Target, a DUF2188 domain-containing protein from Thiothrix: MNRTYSVYHDGVELLETESRRQAIQLAKAKADEWQAAIHIYENDEITGDQWLIMRVEPTQGKEVSP

Starting antibody Fv: VH: QVQLQESGPGLVKPSETLSLTCTVSGGSINEDGDSWGWIRQPPGKGLEWIGSINFGGTTNYNPSLKSRVTISVDTSKNQFSLKMNSMTAADTAVYYCARLREFRYYYSRGQLTVLFDYWGQGTLVTVSS VL: QSALTQPPSVSGAPGQRVAISCTGSSAYIGAGNSVHWYQQLPRTAPKLLIYGNDKRRSGVPDRFSGSQSGTSASLVITGLQPEDEADYFCQSYDSSVSVVVFGTGTKVTVL

The predicted pose of the binder on its target:
Amino acid sequence: MNRTYSVYHDGVELLETESRRQAIQLAKAKADEWQAAIHIYENDEITGDQWLIMRVEPTQGKEVSP
Amino acid sequence: QVQLQESGPGLVKPSETLSLTCTVSGGSINEDGDSWGWIRQPPGKGLEWIGSINFGGTTNYNPSLKSRVTISVDTSKNQFSLKMNSMTAADTAVYYCARLREFRYYYSRGQLTVLFDYWGQGTLVTVSS
Amino acid sequence: QSALTQPPSVSGAPGQRVAISCTGSSAYIGAGNSVHWYQQLPRTAPKLLIYGNDKRRSGVPDRFSGSQSGTSASLVITGLQPEDEADYFCQSYDSSVSVVVFGTGTKVTVL
Repeated sequence: MNRTYSVYHDGVELLETESRRQAIQLAKAKADEWQAAIHIYENDEITGDQWLIMRVEPTQGKEVSP
Repeated sequence: QVQLQESGPGLVKPSETLSLTCTVSGGSINEDGDSWGWIRQPPGKGLEWIGSINFGGTTNYNPSLKSRVTISVDTSKNQFSLKMNSMTAADTAVYYCARLREFRYYYSRGQLTVLFDYWGQGTLVTVSS
Repeated sequence: QSALTQPPSVSGAPGQRVAISCTGSSAYIGAGNSVHWYQQLPRTAPKLLIYGNDKRRSGVPDRFSGSQSGTSASLVITGLQPEDEADYFCQSYDSSVSVVVFGTGTKVTVL
């Protein structure tokens, strides 16, 4: 089945990718960079449904790069 | 398949605090995209959302109940709980726990919405007058 | 009171069509909000039937359909069967204040 992942910040899509790993990596990086929640949705390309699968929060205000 | 089961006392005296627990099985409460909610239904009446909690601990409550409701999660037990203070006869209801999913429609850029895709069987709580 | 209003009851004979309306303010229907529908069989928990206005959950017969227009949503059952006798609830979400609302509920009776 066609599954892709969308990375969102504040309603704006940052990335759409077939790679769940790439979506998670970007979300973690942006959450820390912007000190903001980044959301990952799994897309069903046939139906257009997007289901939230992960909420990525910044690491407690620390200045740490993963 | 995710399954939910409510547990707690079926009888509560007026002015006391209701405490219910929902045990999640067939899945982890730690699933980062999932949220967990409580809904109640007075006998013969409709459904009323009480509140929800996500994996990160953020809670959302029905404004009409917010002053007396607390929802919490215990990840080590795969459970989430409801506490409701100052119970009265009007609070007599079947209490359900449920899994809450966040959804939107990609092609229309539709607003975020939430829905409840798995429900517990419900537990009747009677407040004796 | 509930922000989403449904008729208290509707009835039909087997094989007939029944429709259930769900009406509310634009805060709950019509401003991009999706409406979901739940079936509650007697003495059981509700279960999700229709989501996103018109999408059937896996395993739901195609005699169930949903729609939304203006500040109203509708659930339609065609080919009504005895096992469809249940309570039906619509549900919406106001994302601006993170509030879930359920409709007042409709009892479907199969004659």

The site lay mainly on the target's strands, around Tyr41 and the stretch from Gly48 to Arg55. Heavy CDR-H3 ran alongside it, making backbone hydrogen bonds to target Gly48, Gln50 and Leu52, while the light chain met target Asp49 and Trp51.

Binder residues are marked heavy or light and numbered sequentially along each chain; unmarked residues are the target's. All structures and binding effects here came from computation, not measurement.

## Round 1

The change was heavy Glu102→Met/Leu112→Lys, and the predicted verdict was strongly destabilizing for binding. No reliable pose emerged. Heavy Glu102 had formed a salt bridge with target Arg55 and a hydrogen bond with Tyr41, which heavy Leu112 only grazed. Removing the acid may have been costly, but the added lysine could also have contributed. The starting Fv remained the working design.

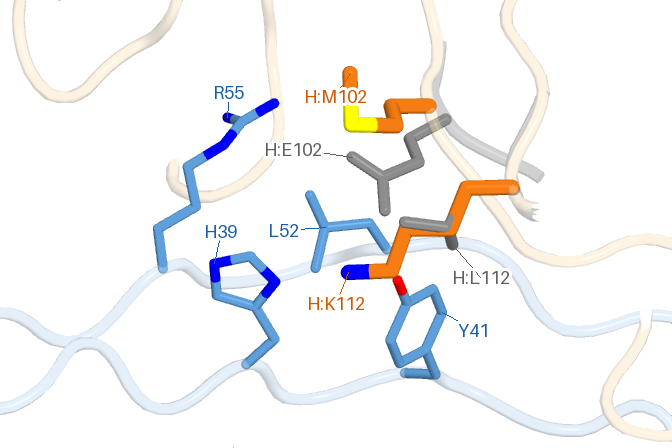
Heavy Glu102→Met/Leu112→Lys laid onto the earlier pose near target Tyr41 and Arg55, with old side chains gray, new ones orange and target residues blue. These views use one predicted model apiece and draw its polar contacts as dashes; the text counts only contacts that most of the models share.

## Round 2

Heavy Tyr107→Phe, in CDR-H3, seemed to help predicted binding and was carried forward. The tyrosine had hydrogen-bonded to the backbone of target Glu45 and rested on Gly48. Phenylalanine gave up that bond but lay against both Thr47 and Gly48, suggesting that this loop edge rewarded ring packing more than a hydroxyl.

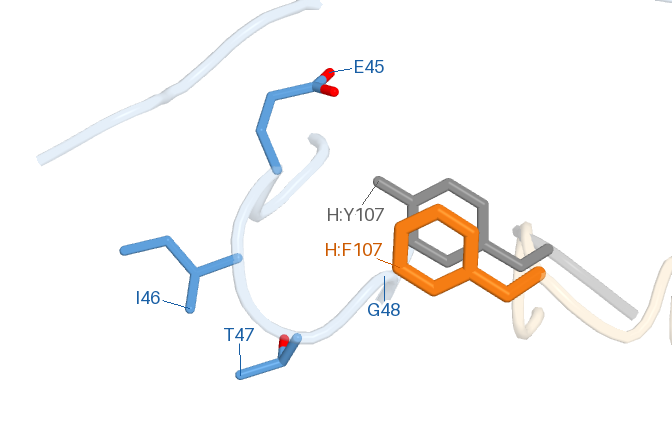
Heavy Tyr107→Phe beside target Glu45, Thr47 and Gly48.

## Round 3

Grafting light Tyr51→Ile onto the working design loosened its modelled grip, so the tyrosine stayed. This framework residue had hydrogen-bonded to target Asp49 and packed against Trp51. Isoleucine kept only the packing, and two heavy-chain contacts with Tyr41 also disappeared. Tyrosine probably suited the spot because it could serve both an acid and an aromatic neighbour.

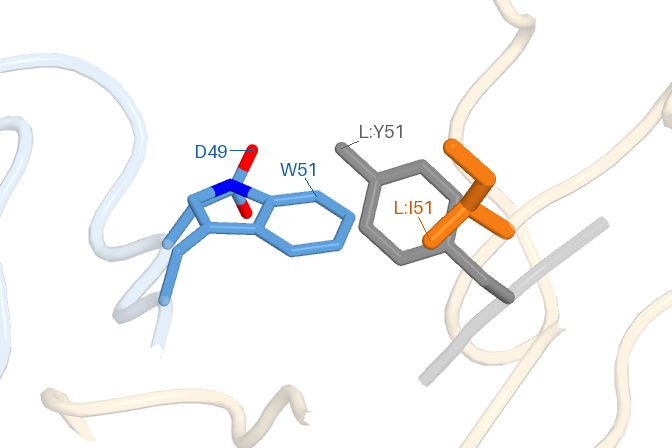
Light Tyr51→Ile beside target Asp49 and Trp51.

## Round 4

The heavy Glu102→Asp variant was predicted to bind more tightly and became the working design. The shorter acid retained the salt bridge to target Arg55 and the backbone bond to Leu52, but lost its contacts with Tyr41. Heavy Phe107 additionally reached Ile46. A less flexible side chain may have supplied the same charge at a lower ordering cost.

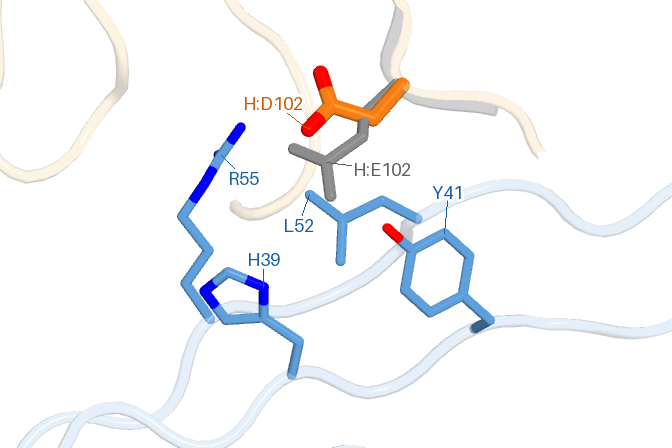
Heavy Glu102→Asp among target Tyr41, Leu52 and Arg55.

## Round 5

For heavy Asn54→Leu/Asp102→Ala/Tyr106→Leu, the expected effect on affinity was severely detrimental, and the set was dropped. The complex could not be modelled with confidence. Heavy Asn54, in CDR-H2, and heavy Asp102 had both met target Arg55, while heavy Tyr106 had hydrogen-bonded to Glu16. Losing the acid was again a plausible cause, though no mutation was isolated.

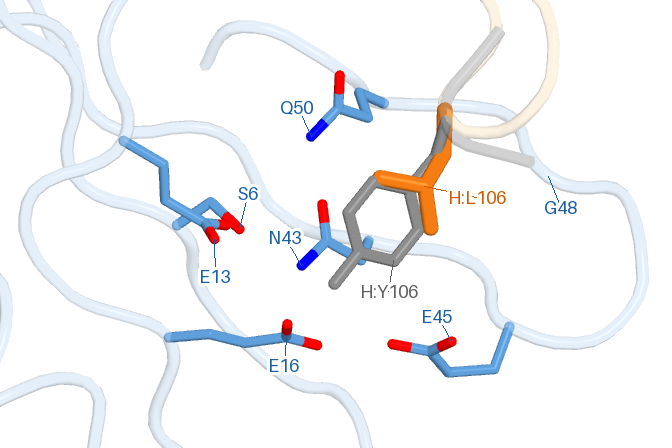
Heavy Tyr106→Leu near target Glu16, Asn43, Gly48 and Gln50.

## Round 6

The next variant, heavy Tyr105→Phe/Phe107→Gly, was computed to be strongly destabilizing for binding and was discarded. It gave no dependable pose. Both original rings had touched target Gly48, with heavy Phe107 also covering Ile46 and Thr47. Glycine removed that cover and could have made the loop more flexible, although the two effects were not separated from that of the other mutation.

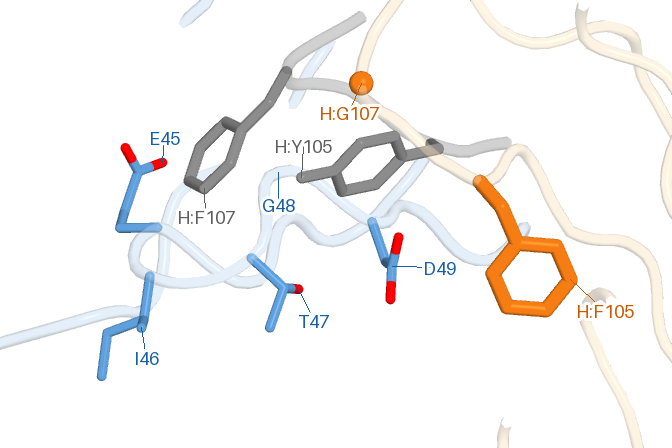
Heavy Tyr105→Phe/Phe107→Gly near target Ile46, Thr47 and Gly48.

## Round 7

Heavy Asp102→Asn/Phe103→Gly with light Tyr51→Leu seemed to hurt predicted binding badly and was not kept. The pose became uncertain. The set neutralized the acid facing target Arg55 and removed two rings that had packed against Asp49 and Trp51. Any of these losses could have mattered.

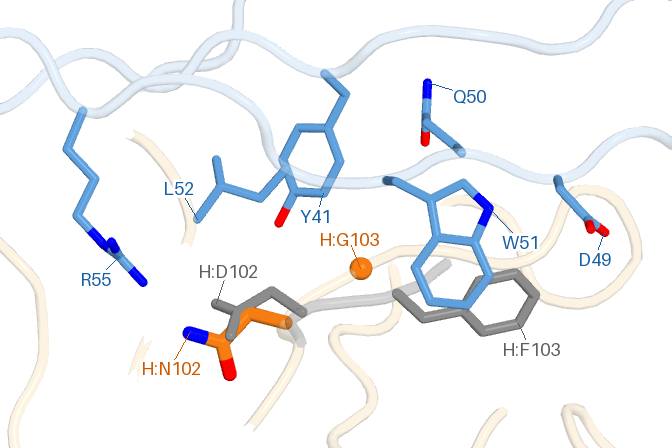
Heavy Asp102→Asn/Phe103→Gly laid onto the earlier pose near target Asp49, Trp51 and Arg55.

## Round 8

Putting heavy Phe103→Asp into the working design greatly loosened its modelled grip, so phenylalanine stayed. This mutation alone left no trustworthy pose. The ring had lain against target Asp49 and Trp51; aspartate would offer the tryptophan little surface and bring a like charge close to Asp49.

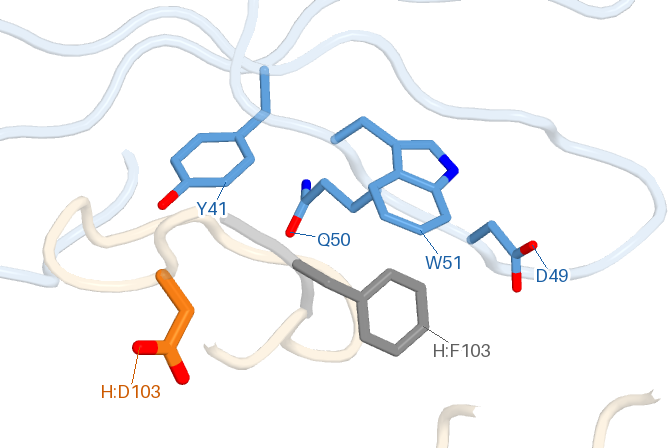
Heavy Phe103→Asp laid onto the earlier pose beside target Asp49 and Trp51.

## Round 9

The heavy Tyr105→Ser variant was predicted to bind more tightly than the working design and replaced it. Tyrosine had packed against target Gly48, whereas serine only brushed Gly48 and Gln50, and heavy Phe107 lost touch with Ile46. These contacts did not explain the gain. A small residue may simply have fitted this part of CDR-H3 better.

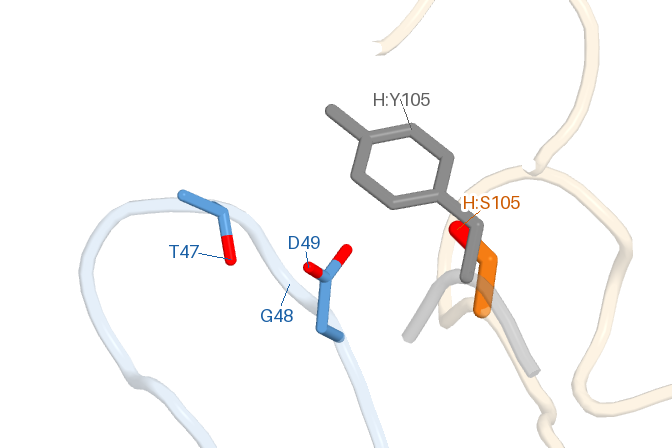
Heavy Tyr105→Ser near target Thr47, Gly48 and Asp49.

## Round 10

For heavy Ser105→Arg, the expected effect on affinity was severely detrimental, and serine was retained. Arginine made the same faint contacts with target Gly48 and Gln50 and found no salt bridge, while light Tyr51 stopped packing against Asp49. So little change hardly accounted for the drop, though it fitted a preference for a small side chain here.

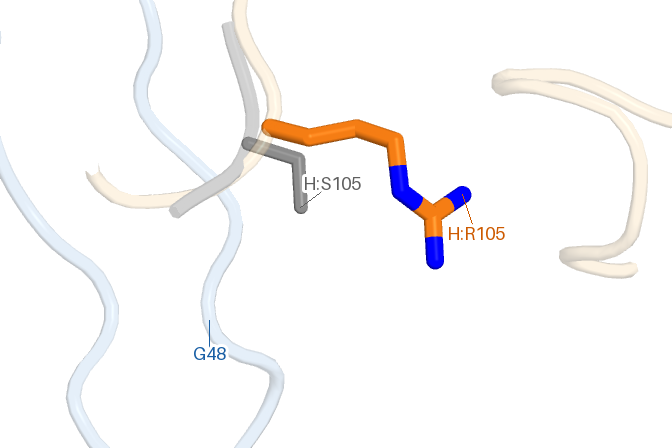
Heavy Ser105→Arg beside target Gly48.

## Round 11

The change was heavy Arg101→Trp/Phe103→Ile, with a computed verdict of strongly destabilizing for binding. It produced no credible pose and was set aside. Both original residues had packed against target Trp51, and heavy Phe103 also against Asp49. The bulky indole and branched isoleucine may have fitted poorly there, but their shares were unresolved.

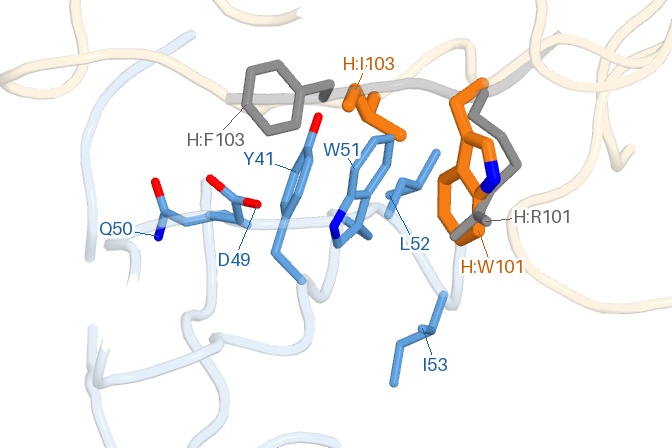
Heavy Arg101→Trp/Phe103→Ile laid onto the earlier pose near target Asp49 and Trp51.

## Round 12

Heavy Leu112→Trp, in CDR-H3, seemed to hurt predicted binding and was left behind. Leucine had grazed target Tyr41, but tryptophan made no lasting target contact. Heavy Arg104 lost its hydrogen bond and packing with Tyr41 while gaining a bond to Gln50. The indole may have been too large to settle without disturbing its neighbours.

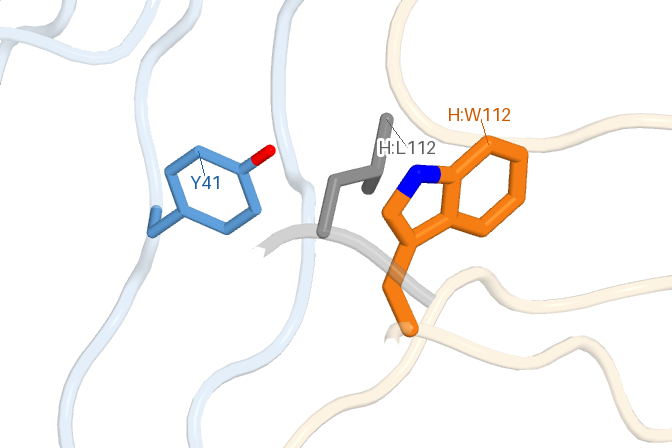
Heavy Leu112→Trp near target Tyr41.

## Round 13

Grafting heavy Asn54→Tyr/Tyr106→Leu and light Ser34→Asn onto the working design improved its modelled grip, and all three were kept. Heavy Tyr54 packed against target Arg55 as asparagine had, perhaps offering it a broader surface. Heavy Leu106 lost the contacts with Glu16 but preserved the backbone bond to Gly48 and packing with Gly48 and Gln50. Light position 34, in CDR-L1, had no consistent target contact before or after. No single mutation could be credited, but leucine at heavy 106 was evidently tolerated here.

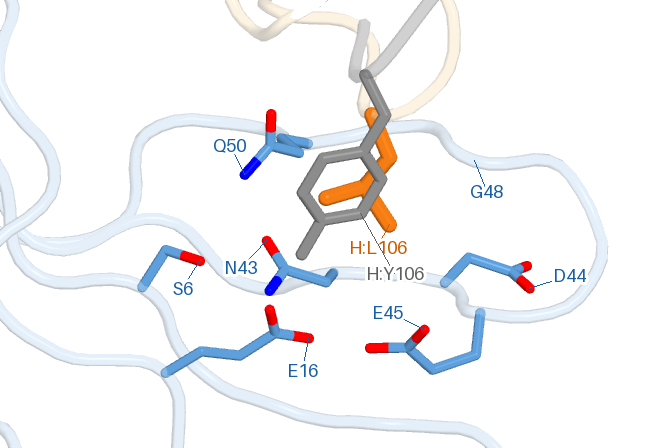
Heavy Tyr106→Leu near target Glu16, Gly48 and Gln50.

## Round 14

The variant with heavy Leu112→Tyr and light Asp54→Ser was predicted to bind less tightly, and neither was adopted. Like leucine, the tyrosine only skimmed target Tyr41, and light position 54, in CDR-L2, made no steady contact in either form. Heavy Asp102 gained contacts with Tyr41, but heavy Arg101 lost a bond to the Leu52 backbone and heavy Phe107 left Thr47. The cause remained unclear.

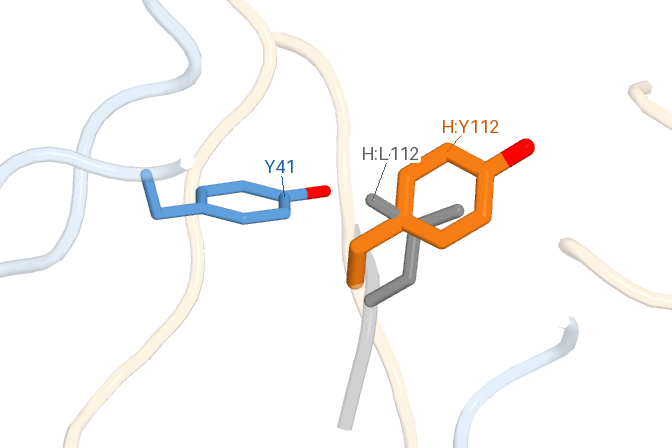
Heavy Leu112→Tyr near target Tyr41.

## Round 15

For heavy Leu100→Gly/Leu112→Phe, the expected effect on affinity was beneficial, and the pair entered the working design. Heavy Phe112 packed against target Tyr8 and Tyr41, where leucine had scarcely reached Tyr41. Heavy position 100 had no steady target contact either way. Hydrogen bonds shifted too: heavy Thr58 gained one to Arg55 as heavy Ser35 lost one, and heavy Arg104 gained one to Tyr8. Aromatic packing plausibly helped, but glycine might also have let the loop adjust.

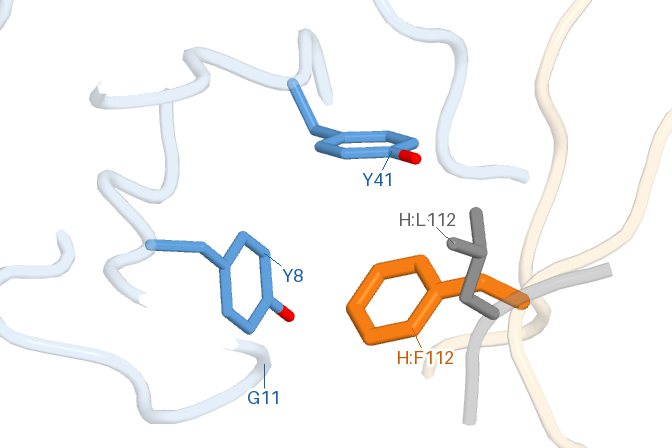
Heavy Leu112→Phe beside target Tyr8 and Tyr41.

## Round 16

The change was heavy Phe107→Leu, and the predicted verdict was destabilizing for binding, so phenylalanine stayed. The ring had covered target Thr47 and Gly48, whereas leucine only grazed Gly48. Heavy Phe112 also lost Tyr8, although heavy Arg104 gained packing there. A flat ring appeared to suit this surface better than a branched chain.

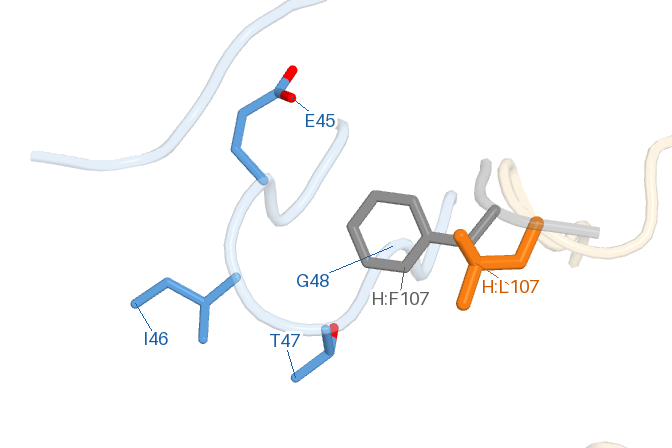
Heavy Phe107→Leu near target Thr47 and Gly48.

## The final design

The best design came from round 15, with a confidently modelled interface and far better predicted binding than the start. It carried heavy Asn54→Tyr/Leu100→Gly/Glu102→Asp/Tyr105→Ser/Tyr106→Leu/Tyr107→Phe/Leu112→Phe and light Ser34→Asn.

Final sequence: VH: QVQLQESGPGLVKPSETLSLTCTVSGGSINEDGDSWGWIRQPPGKGLEWIGSIYFGGTTNYNPSLKSRVTISVDTSKNQFSLKMNSMTAADTAVYYCARGRDFRSLFSRGQFTVLFDYWGQGTLVTVSS VL: QSALTQPPSVSGAPGQRVAISCTGSSAYIGAGNNVHWYQQLPRTAPKLLIYGNDKRRSGVPDRFSGSQSGTSASLVITGLQPEDEADYFCQSYDSSVSVVVFGTGTKVTVL

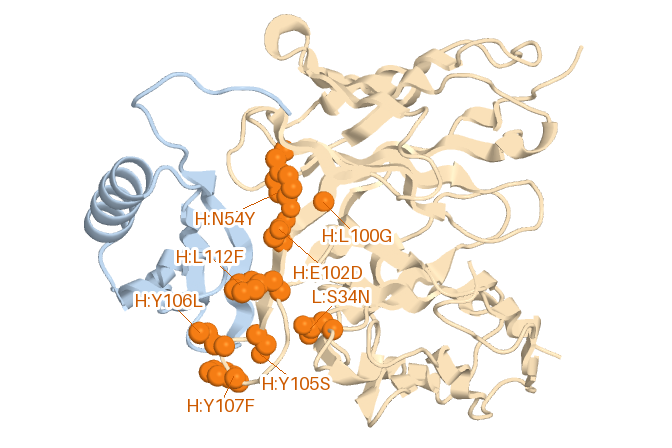
The whole final complex, with the target pale blue, the binder pale orange and side chains differing from the start as orange spheres.

## What this target wanted

The predictions favored a CDR-H3 whose backbone paired with target Gly48, Gln50 and Leu52 through heavy 106, 104 and 102. Around target Asp49 and Trp51, they favored keeping heavy Phe103 and light Tyr51, supported by heavy Arg101 and Leu115 on the tryptophan and a salt bridge from light Lys55 to the aspartate.

Aspartate was preferred at heavy 102, although its salt bridge to target Arg55 was absent from the final model, where heavy Tyr54 and Thr58 met that side chain. The predictions also favored a small serine at heavy 105 and phenylalanine at heavy 107, over target Thr47 and Gly48. Phenylalanine at heavy 112, against target Tyr8 and Tyr41, was supported only together with heavy Gly100.

Single mutations argued against aspartate at heavy 103, arginine at heavy 105, leucine at heavy 107, tryptophan at heavy 112 and isoleucine at light 51. Removing the acid at heavy 102 also looked risky, since every such variant was predicted to bind far worse, though each carried other mutations.